# Fitting an antibody to the strands and loops of an archaeal dehydratase

A binder that buries a charged side chain must replace the water it displaces with a suitable partner. This site, on a dehydratase from Candidatus Lokiarchaeota, posed that problem repeatedly, because its strands and loops set acidic and basic residues beside small nonpolar patches. All structures and binding effects described here were computed, not measured.

Target sequence: MDKEDLFFEDISTGMELPTSKRGPIVRQQLIDYASASGDYNKIHYDEGFAKIAKLPGCIAHGMLVMSIVGSHITDWAKGGVLKDFKIRFAGMTNENDTLMLKGKVLKKYSENGENLVEISVLSETQDERITTQGSAVIALKTK

Starting antibody Fv: VH: EVQLQQSGPVLVKPGASVKISCKASGYDFFNSLMHWVRQSNGKSLEWIGRINPLLYFISYKHNFKDKASLTVDKSSSTAYMELHSLTSEDSAVYYCARGAFTYWGQGTTLTVSS VL: QAVVTQESALTTSPGETVTLTCRSSTGAVTDPKQVNWVQEKPDHLFTGLIAGTSRKAPGVPARFSGSLIGDKAALTITGAQTEDEAIYFCALRHDDVRVFGGGTKLTVL

Binder residues are marked HC (heavy chain) or LC (light chain), and unmarked residues belong to the target. Numbering is sequential along each chain and follows no antibody scheme. Each design was made from, and compared with, the best design so far.

## HC F30T/LC R55I

The model suggested that HC F30T/LC R55I left affinity far lower than before. HC Phe30, in CDR-H1, had hydrogen-bonded to Gln133 through its backbone, while LC Arg55, in CDR-L2, had formed a salt bridge with Asp127 close to the like-charged Arg129. The variant could not be placed reliably, so neither substitution could be singled out.

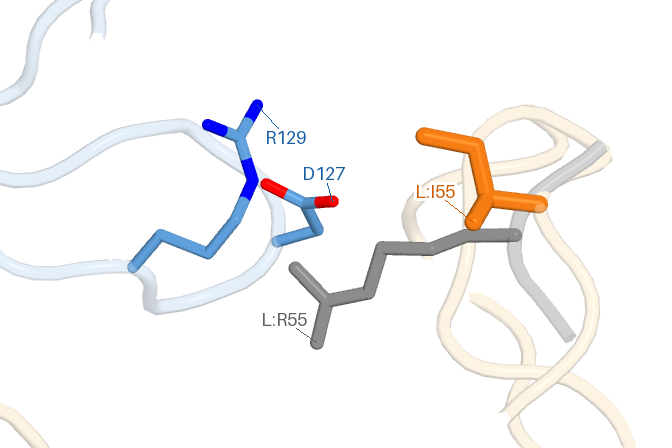
LC R55I laid onto the earlier pose near Asp127 and Arg129, with the old side chain gray, the new one orange and target residues blue. Throughout, dashed lines are the polar contacts of just the one model drawn; the text counts only contacts that most of the models share.

## HC N31Y

All told, the HC N31Y variant was predicted to bind more weakly. The asparagine had hydrogen-bonded to the Ala90 backbone, whereas the tyrosine bonded to Arg88 and lay against Ala90 and Ile130. HC Phe30 and HC Asn52 lost their bonds to Gln133, suggesting that the bulky ring gained its contacts at its neighbours' expense.

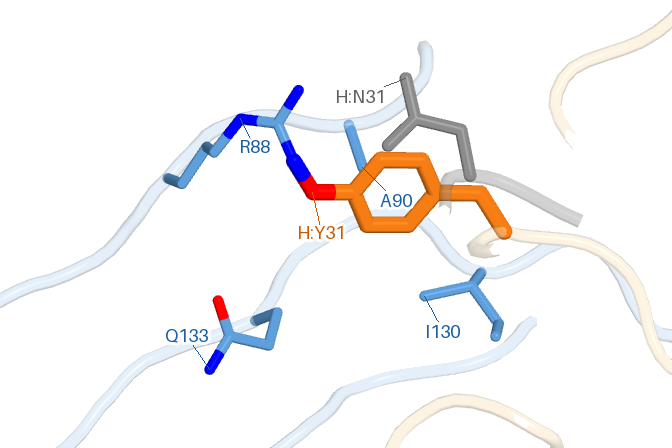
HC N31Y with Arg88, Ala90, Ile130 and Gln133.

## HC L55I

When HC L55I was introduced, predicted binding weakened. This CDR-H2 leucine had rested on Ser120, Leu122 and Gln133. Isoleucine made a backbone bond to Lys104 but lost Gln133, perhaps because branching nearer the backbone suited this surface less well.

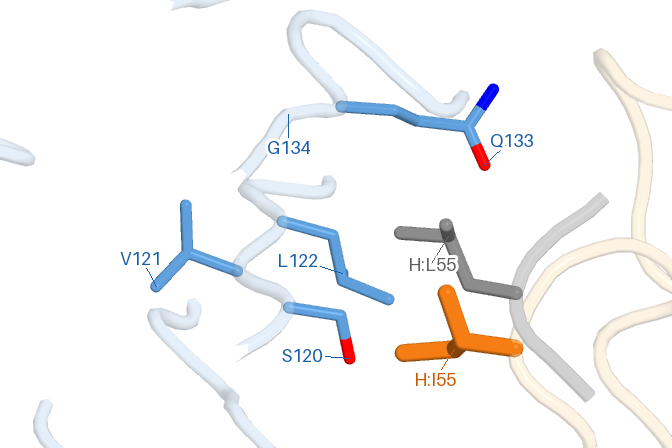
HC L55I with Ser120, Leu122 and Gln133.

## HC S32L/R50K

Relative to the best design so far, HC S32L/R50K seemed to disfavor complex formation in the model. HC position 32 only grazed Ile130 with either side chain. In CDR-H2, HC Arg50 had bridged Glu124 and Glu128, but lysine reached only Glu128, and HC His35 lost its bond to that residue. Arginine's broad guanidinium may have served the acidic pair better.

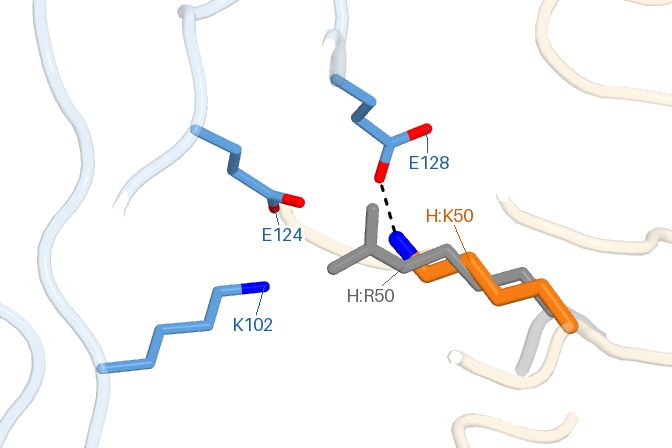
HC R50K with Lys102, Glu124 and Glu128.

## HC S32T

With HC S32T, predicted affinity rose, and the substitution was carried forward. Serine had merely brushed Ile130, whereas threonine hydrogen-bonded to the Glu128 backbone. Its extra methyl may have oriented the hydroxyl toward the loop. Elsewhere, LC Lys33 gained a bond to Thr98 and HC Leu33 lost contact with Ile130.

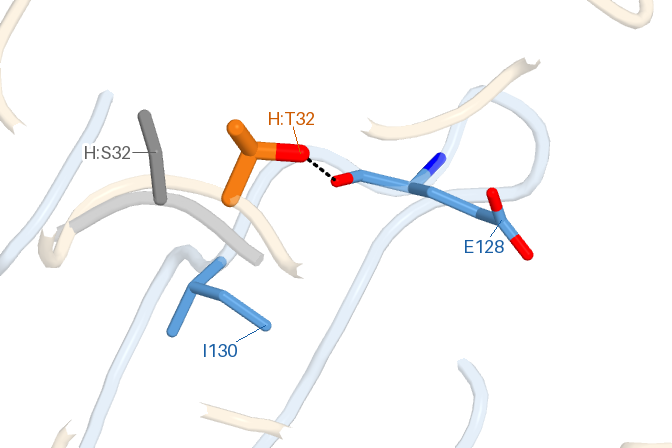
HC S32T with Glu128 and Ile130.

## HC Y56N/LC K33R

The model put affinity lower after HC Y56N/LC K33R. HC position 56 kept its backbone bond to Lys104. In CDR-L1, arginine preserved the lysine's contact with Gln126 but not its bonds to Thr98 and the Asn96 backbone. Either that loss or removal of the tyrosine ring could have been responsible.

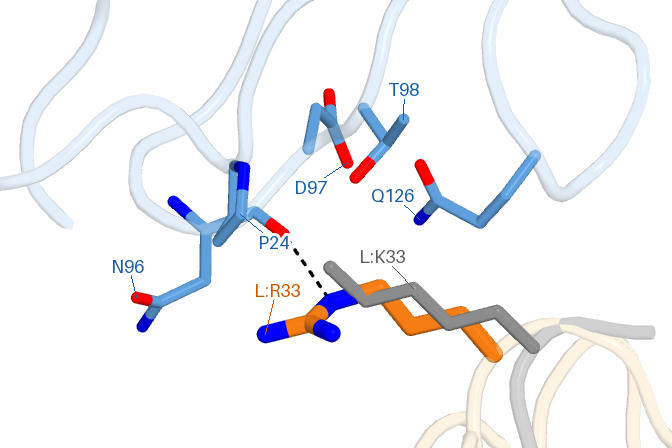
LC K33R with Asn96, Thr98 and Gln126.

## HC I58F/LC D31Y

The HC I58F/LC D31Y variant was predicted to bind far more weakly. Neither original residue had engaged the target firmly, and the new rings only skimmed it, the phenylalanine at Glu16 and Lys104 and the tyrosine at Asn96 and Thr98. LC Lys33 lost its contacts, so the added bulk may have disturbed the interface edge.

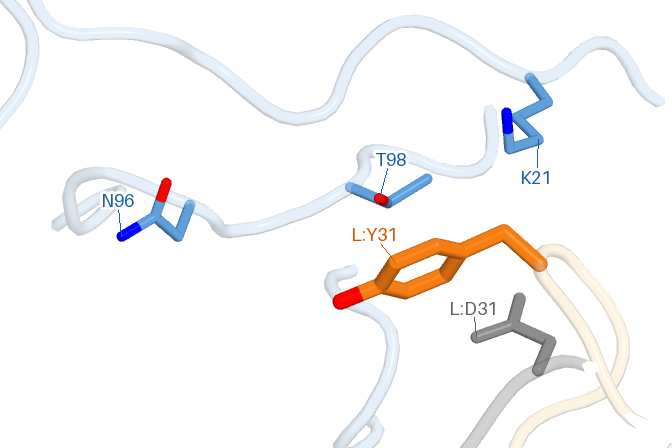
LC D31Y with Lys21, Asn96 and Thr98.

## LC K33D/R55I

Introducing LC K33D/R55I left predicted binding about the same. The aspartate paired with Lys21 and retained Thr98 and Gln126. LC Arg55, by now only near Pro56 and Asn94, became an isoleucine lying against Gln126 and Asp127. These gains may have been offset by lost CDR-H1 bonds to Gln133 and Ala90.

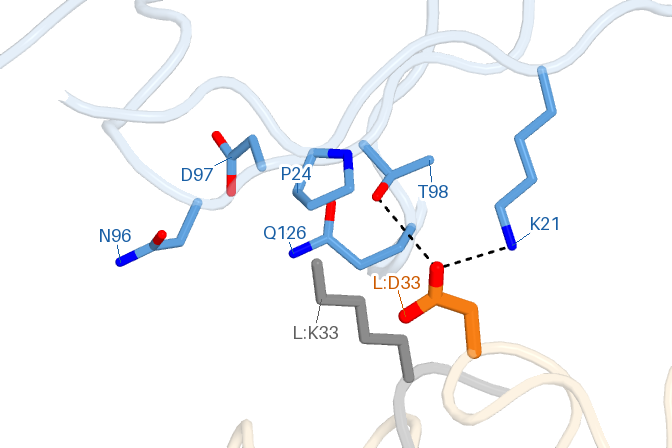
LC K33D with Lys21, Thr98 and Gln126.

## LC R55I

On its own, LC R55I seemed to leave modelled complex formation essentially unaffected. A marginal arginine gave way to an isoleucine touching Gln126. This tolerance cast suspicion on HC F30T in the first design, although LC Arg55 had held a salt bridge in that earlier background.

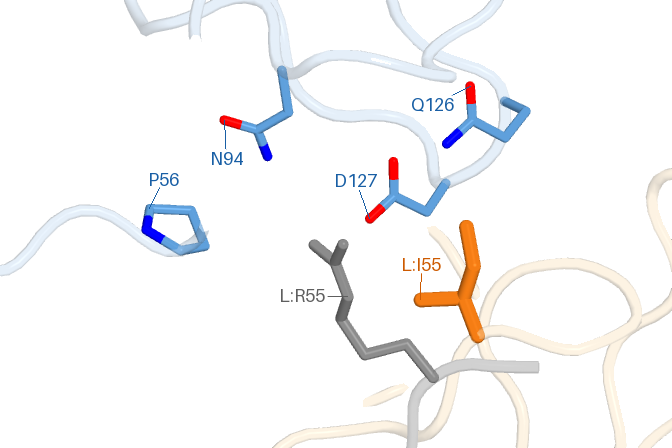
LC R55I with Pro56, Asn94, Gln126 and Asp127.

## HC F57I

With HC F57I, predicted affinity fell. The CDR-H2 ring had covered Lys102, Gly103, Lys104 and Leu122. Isoleucine reached Glu16 but gave up Lys104 and Leu122. A flat ring was probably the better lid for the exposed glycine backbone and the flanking lysine methylenes.

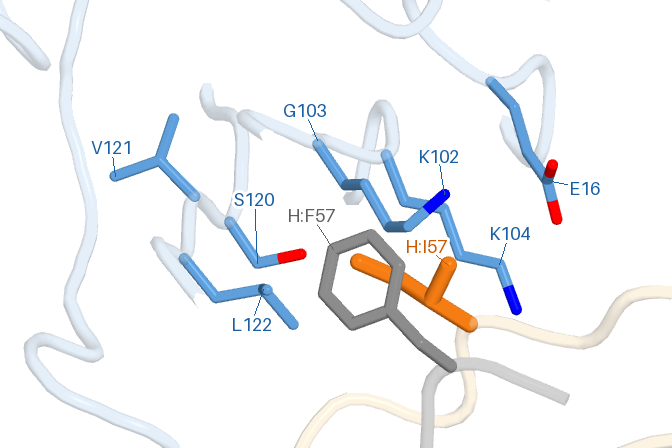
HC F57I with Glu16, Lys102, Gly103, Lys104 and Leu122.

## HC F57I/LC K33V

The model suggested that HC F57I/LC K33V also lowered affinity. Here the isoleucine kept only Lys104, and the valine touched Thr98 and Gln126 without the lysine's hydrogen bonds. New salt bridges, from LC Arg55 to Asp97 and from LC Arg93 to Glu128, apparently did not compensate.

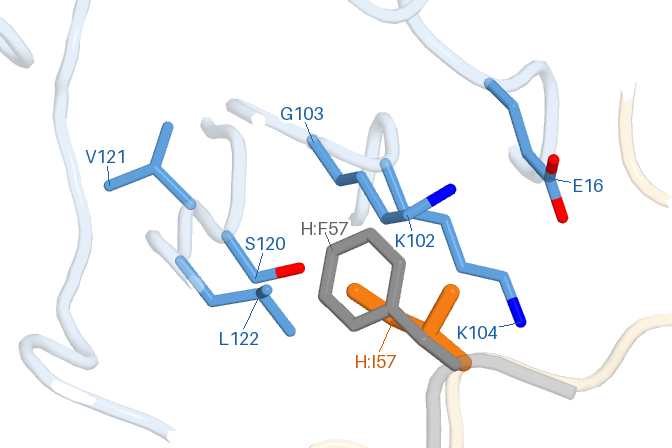
HC F57I with Lys102, Gly103, Lys104 and Leu122.

## HC R50L/LC R93Y

All told, HC R50L/LC R93Y was predicted to bind far more weakly. Both arginines had paired with Glu124, and LC Arg93, in CDR-L3, had also bonded to the Gln126 backbone. No dependable pose emerged, plausibly because neutral replacements left the acidic patch without enough countercharge.

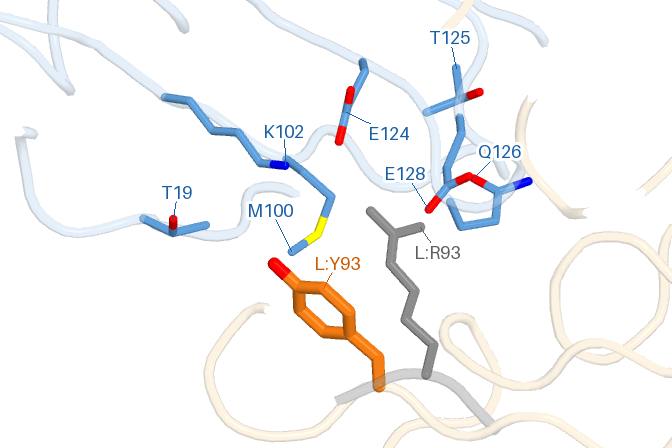
LC R93Y with Glu124, Gln126 and Glu128.

## HC L33T/R50E

When HC L33T/R50E was introduced, predicted binding weakened greatly. The threonine gave up the leucine's close contact with Glu128, while the glutamate replaced a salt bridge to Glu124 with a like charge beside Glu128. Repulsion was a likely contributor, and every design replacing HC Arg50 had now fared worse, though always with a second substitution.

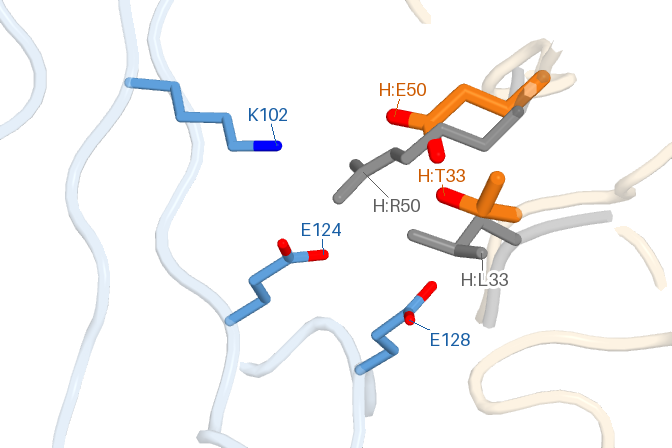
HC R50E and HC L33T with Lys102, Glu124 and Glu128.

## LC P32D

LC P32D appeared to disfavor complex formation in the model. The proline had made no lasting contact, and the aspartate only brushed Lys21. The adjacent LC Lys33 lost Asn96, Thr98 and Gln126, suggesting that the rigid proline had helped to shape CDR-L1.

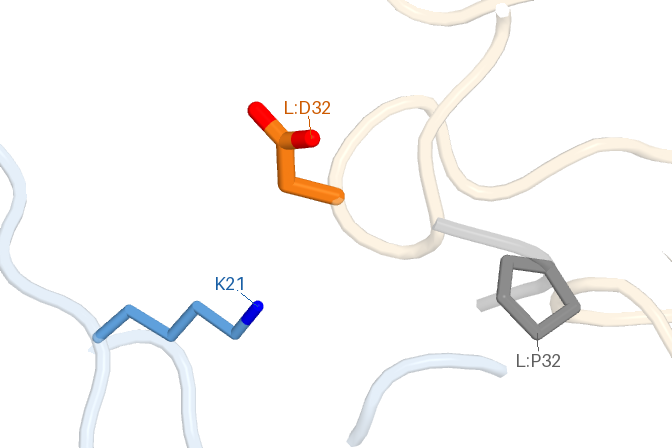
LC P32D near Lys21, with the old binder laid onto the new pose.

## HC G99S/A100G

With HC G99S/A100G, predicted affinity rose, and both CDR-H3 substitutions were kept. Where glycine had hardly reached Glu128, serine bonded to its backbone and side chain. Removing the alanine cost a contact with Asp127 and a backbone bond to Glu128, and HC Thr32 also released Glu128. The new glycine may have given the serine room, but their contributions were not separated.

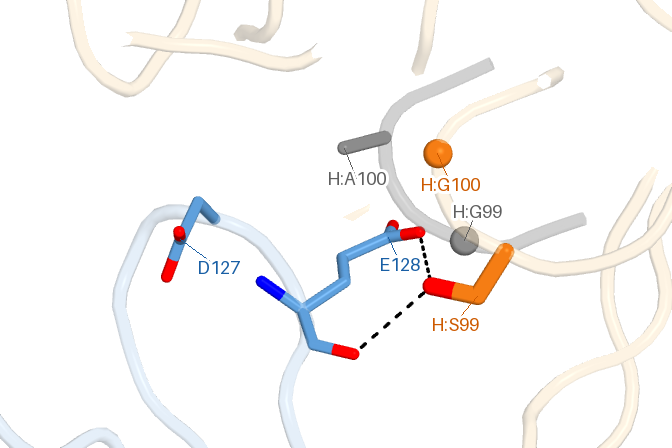
HC A100G and HC G99S with Asp127 and Glu128.

## HC F57I/LC P32D

The model placed affinity far lower with HC F57I/LC P32D. The isoleucine only skimmed the ring's former patch, and the aspartate found no steady partner. Heavy-chain bonds to Gln133 and Lys104 disappeared as well, consistent with the combined cost of two individually unfavorable substitutions.

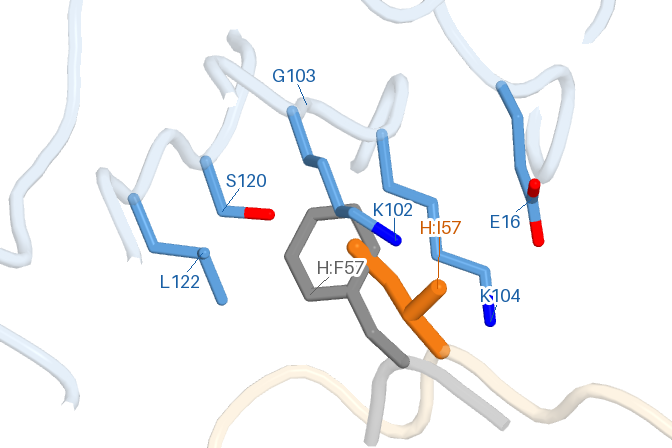
HC F57I with Lys102, Gly103, Lys104 and Leu122.

## HC H35K/LC K33N

The HC H35K/LC K33N variant was predicted to bind more strongly and was retained. In CDR-H1, lysine turned the histidine's hydrogen bond to Glu128 into a salt bridge, while HC Ser99 kept only its bond to the Glu128 backbone. The asparagine abandoned the contacts of LC Lys33 with Asn96, Asp97 and Gln126, and LC Gln34 gained Asp127. The new ion pair was a plausible cause, though it was never tested alone.

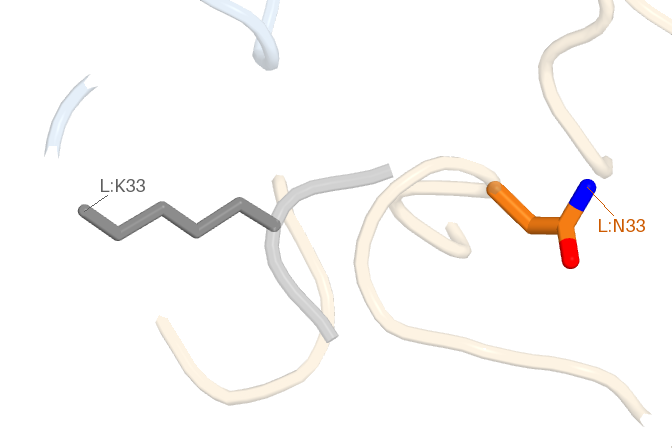
LC K33N, with the old binder laid onto the new pose and no target residue close enough to draw.

## What the predictions favored

The best design overall combined HC S32T/H35K/G99S/A100G with LC K33N. It was predicted to bind far better than the starting antibody, with a confidently modelled interface.

Final sequence: VH: EVQLQQSGPVLVKPGASVKISCKASGYDFFNTLMKWVRQSNGKSLEWIGRINPLLYFISYKHNFKDKASLTVDKSSSTAYMELHSLTSEDSAVYYCARSGFTYWGQGTTLTVSS VL: QAVVTQESALTTSPGETVTLTCRSSTGAVTDPNQVNWVQEKPDHLFTGLIAGTSRKAPGVPARFSGSLIGDKAALTITGAQTEDEAIYFCALRHDDVRVFGGGTKLTVL

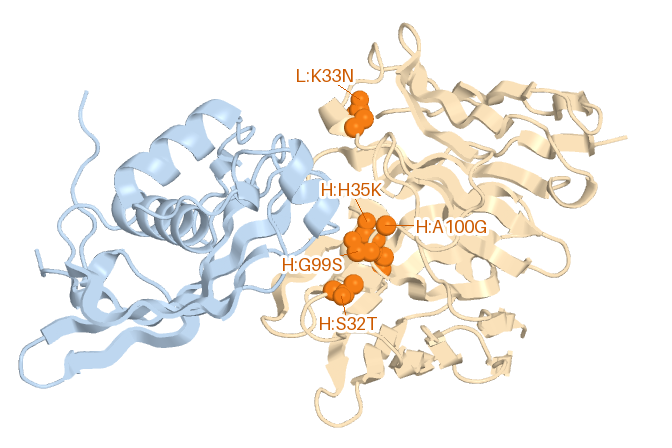
The final complex, with the target pale blue, the binder pale orange and side chains differing from the start as orange spheres.

The predictions favored positive charge around Glu124 and Glu128. HC Arg50 spanned both, while HC Lys35 and LC Arg98 converged on Glu128 and LC Asp96 paired with nearby Lys102. Small hydroxyl side chains at HC 32 and 99 suited the Glu128 loop, and LC Arg93 bonded to the Thr125 and Gln126 backbone. On the strands, the models preferred an aromatic ring at HC 57 over Gly103 and Leu122, leucine at HC 55, and compact amides at HC 31 and 52 to engage Gln133.

LC 33 and 55 appeared more tolerant. The predictions argued against neutral or acidic replacements for HC Arg50, isoleucine at HC 55 or 57, bulky rings at HC 31 or the interface edge, and exchanging LC Pro32 for aspartate.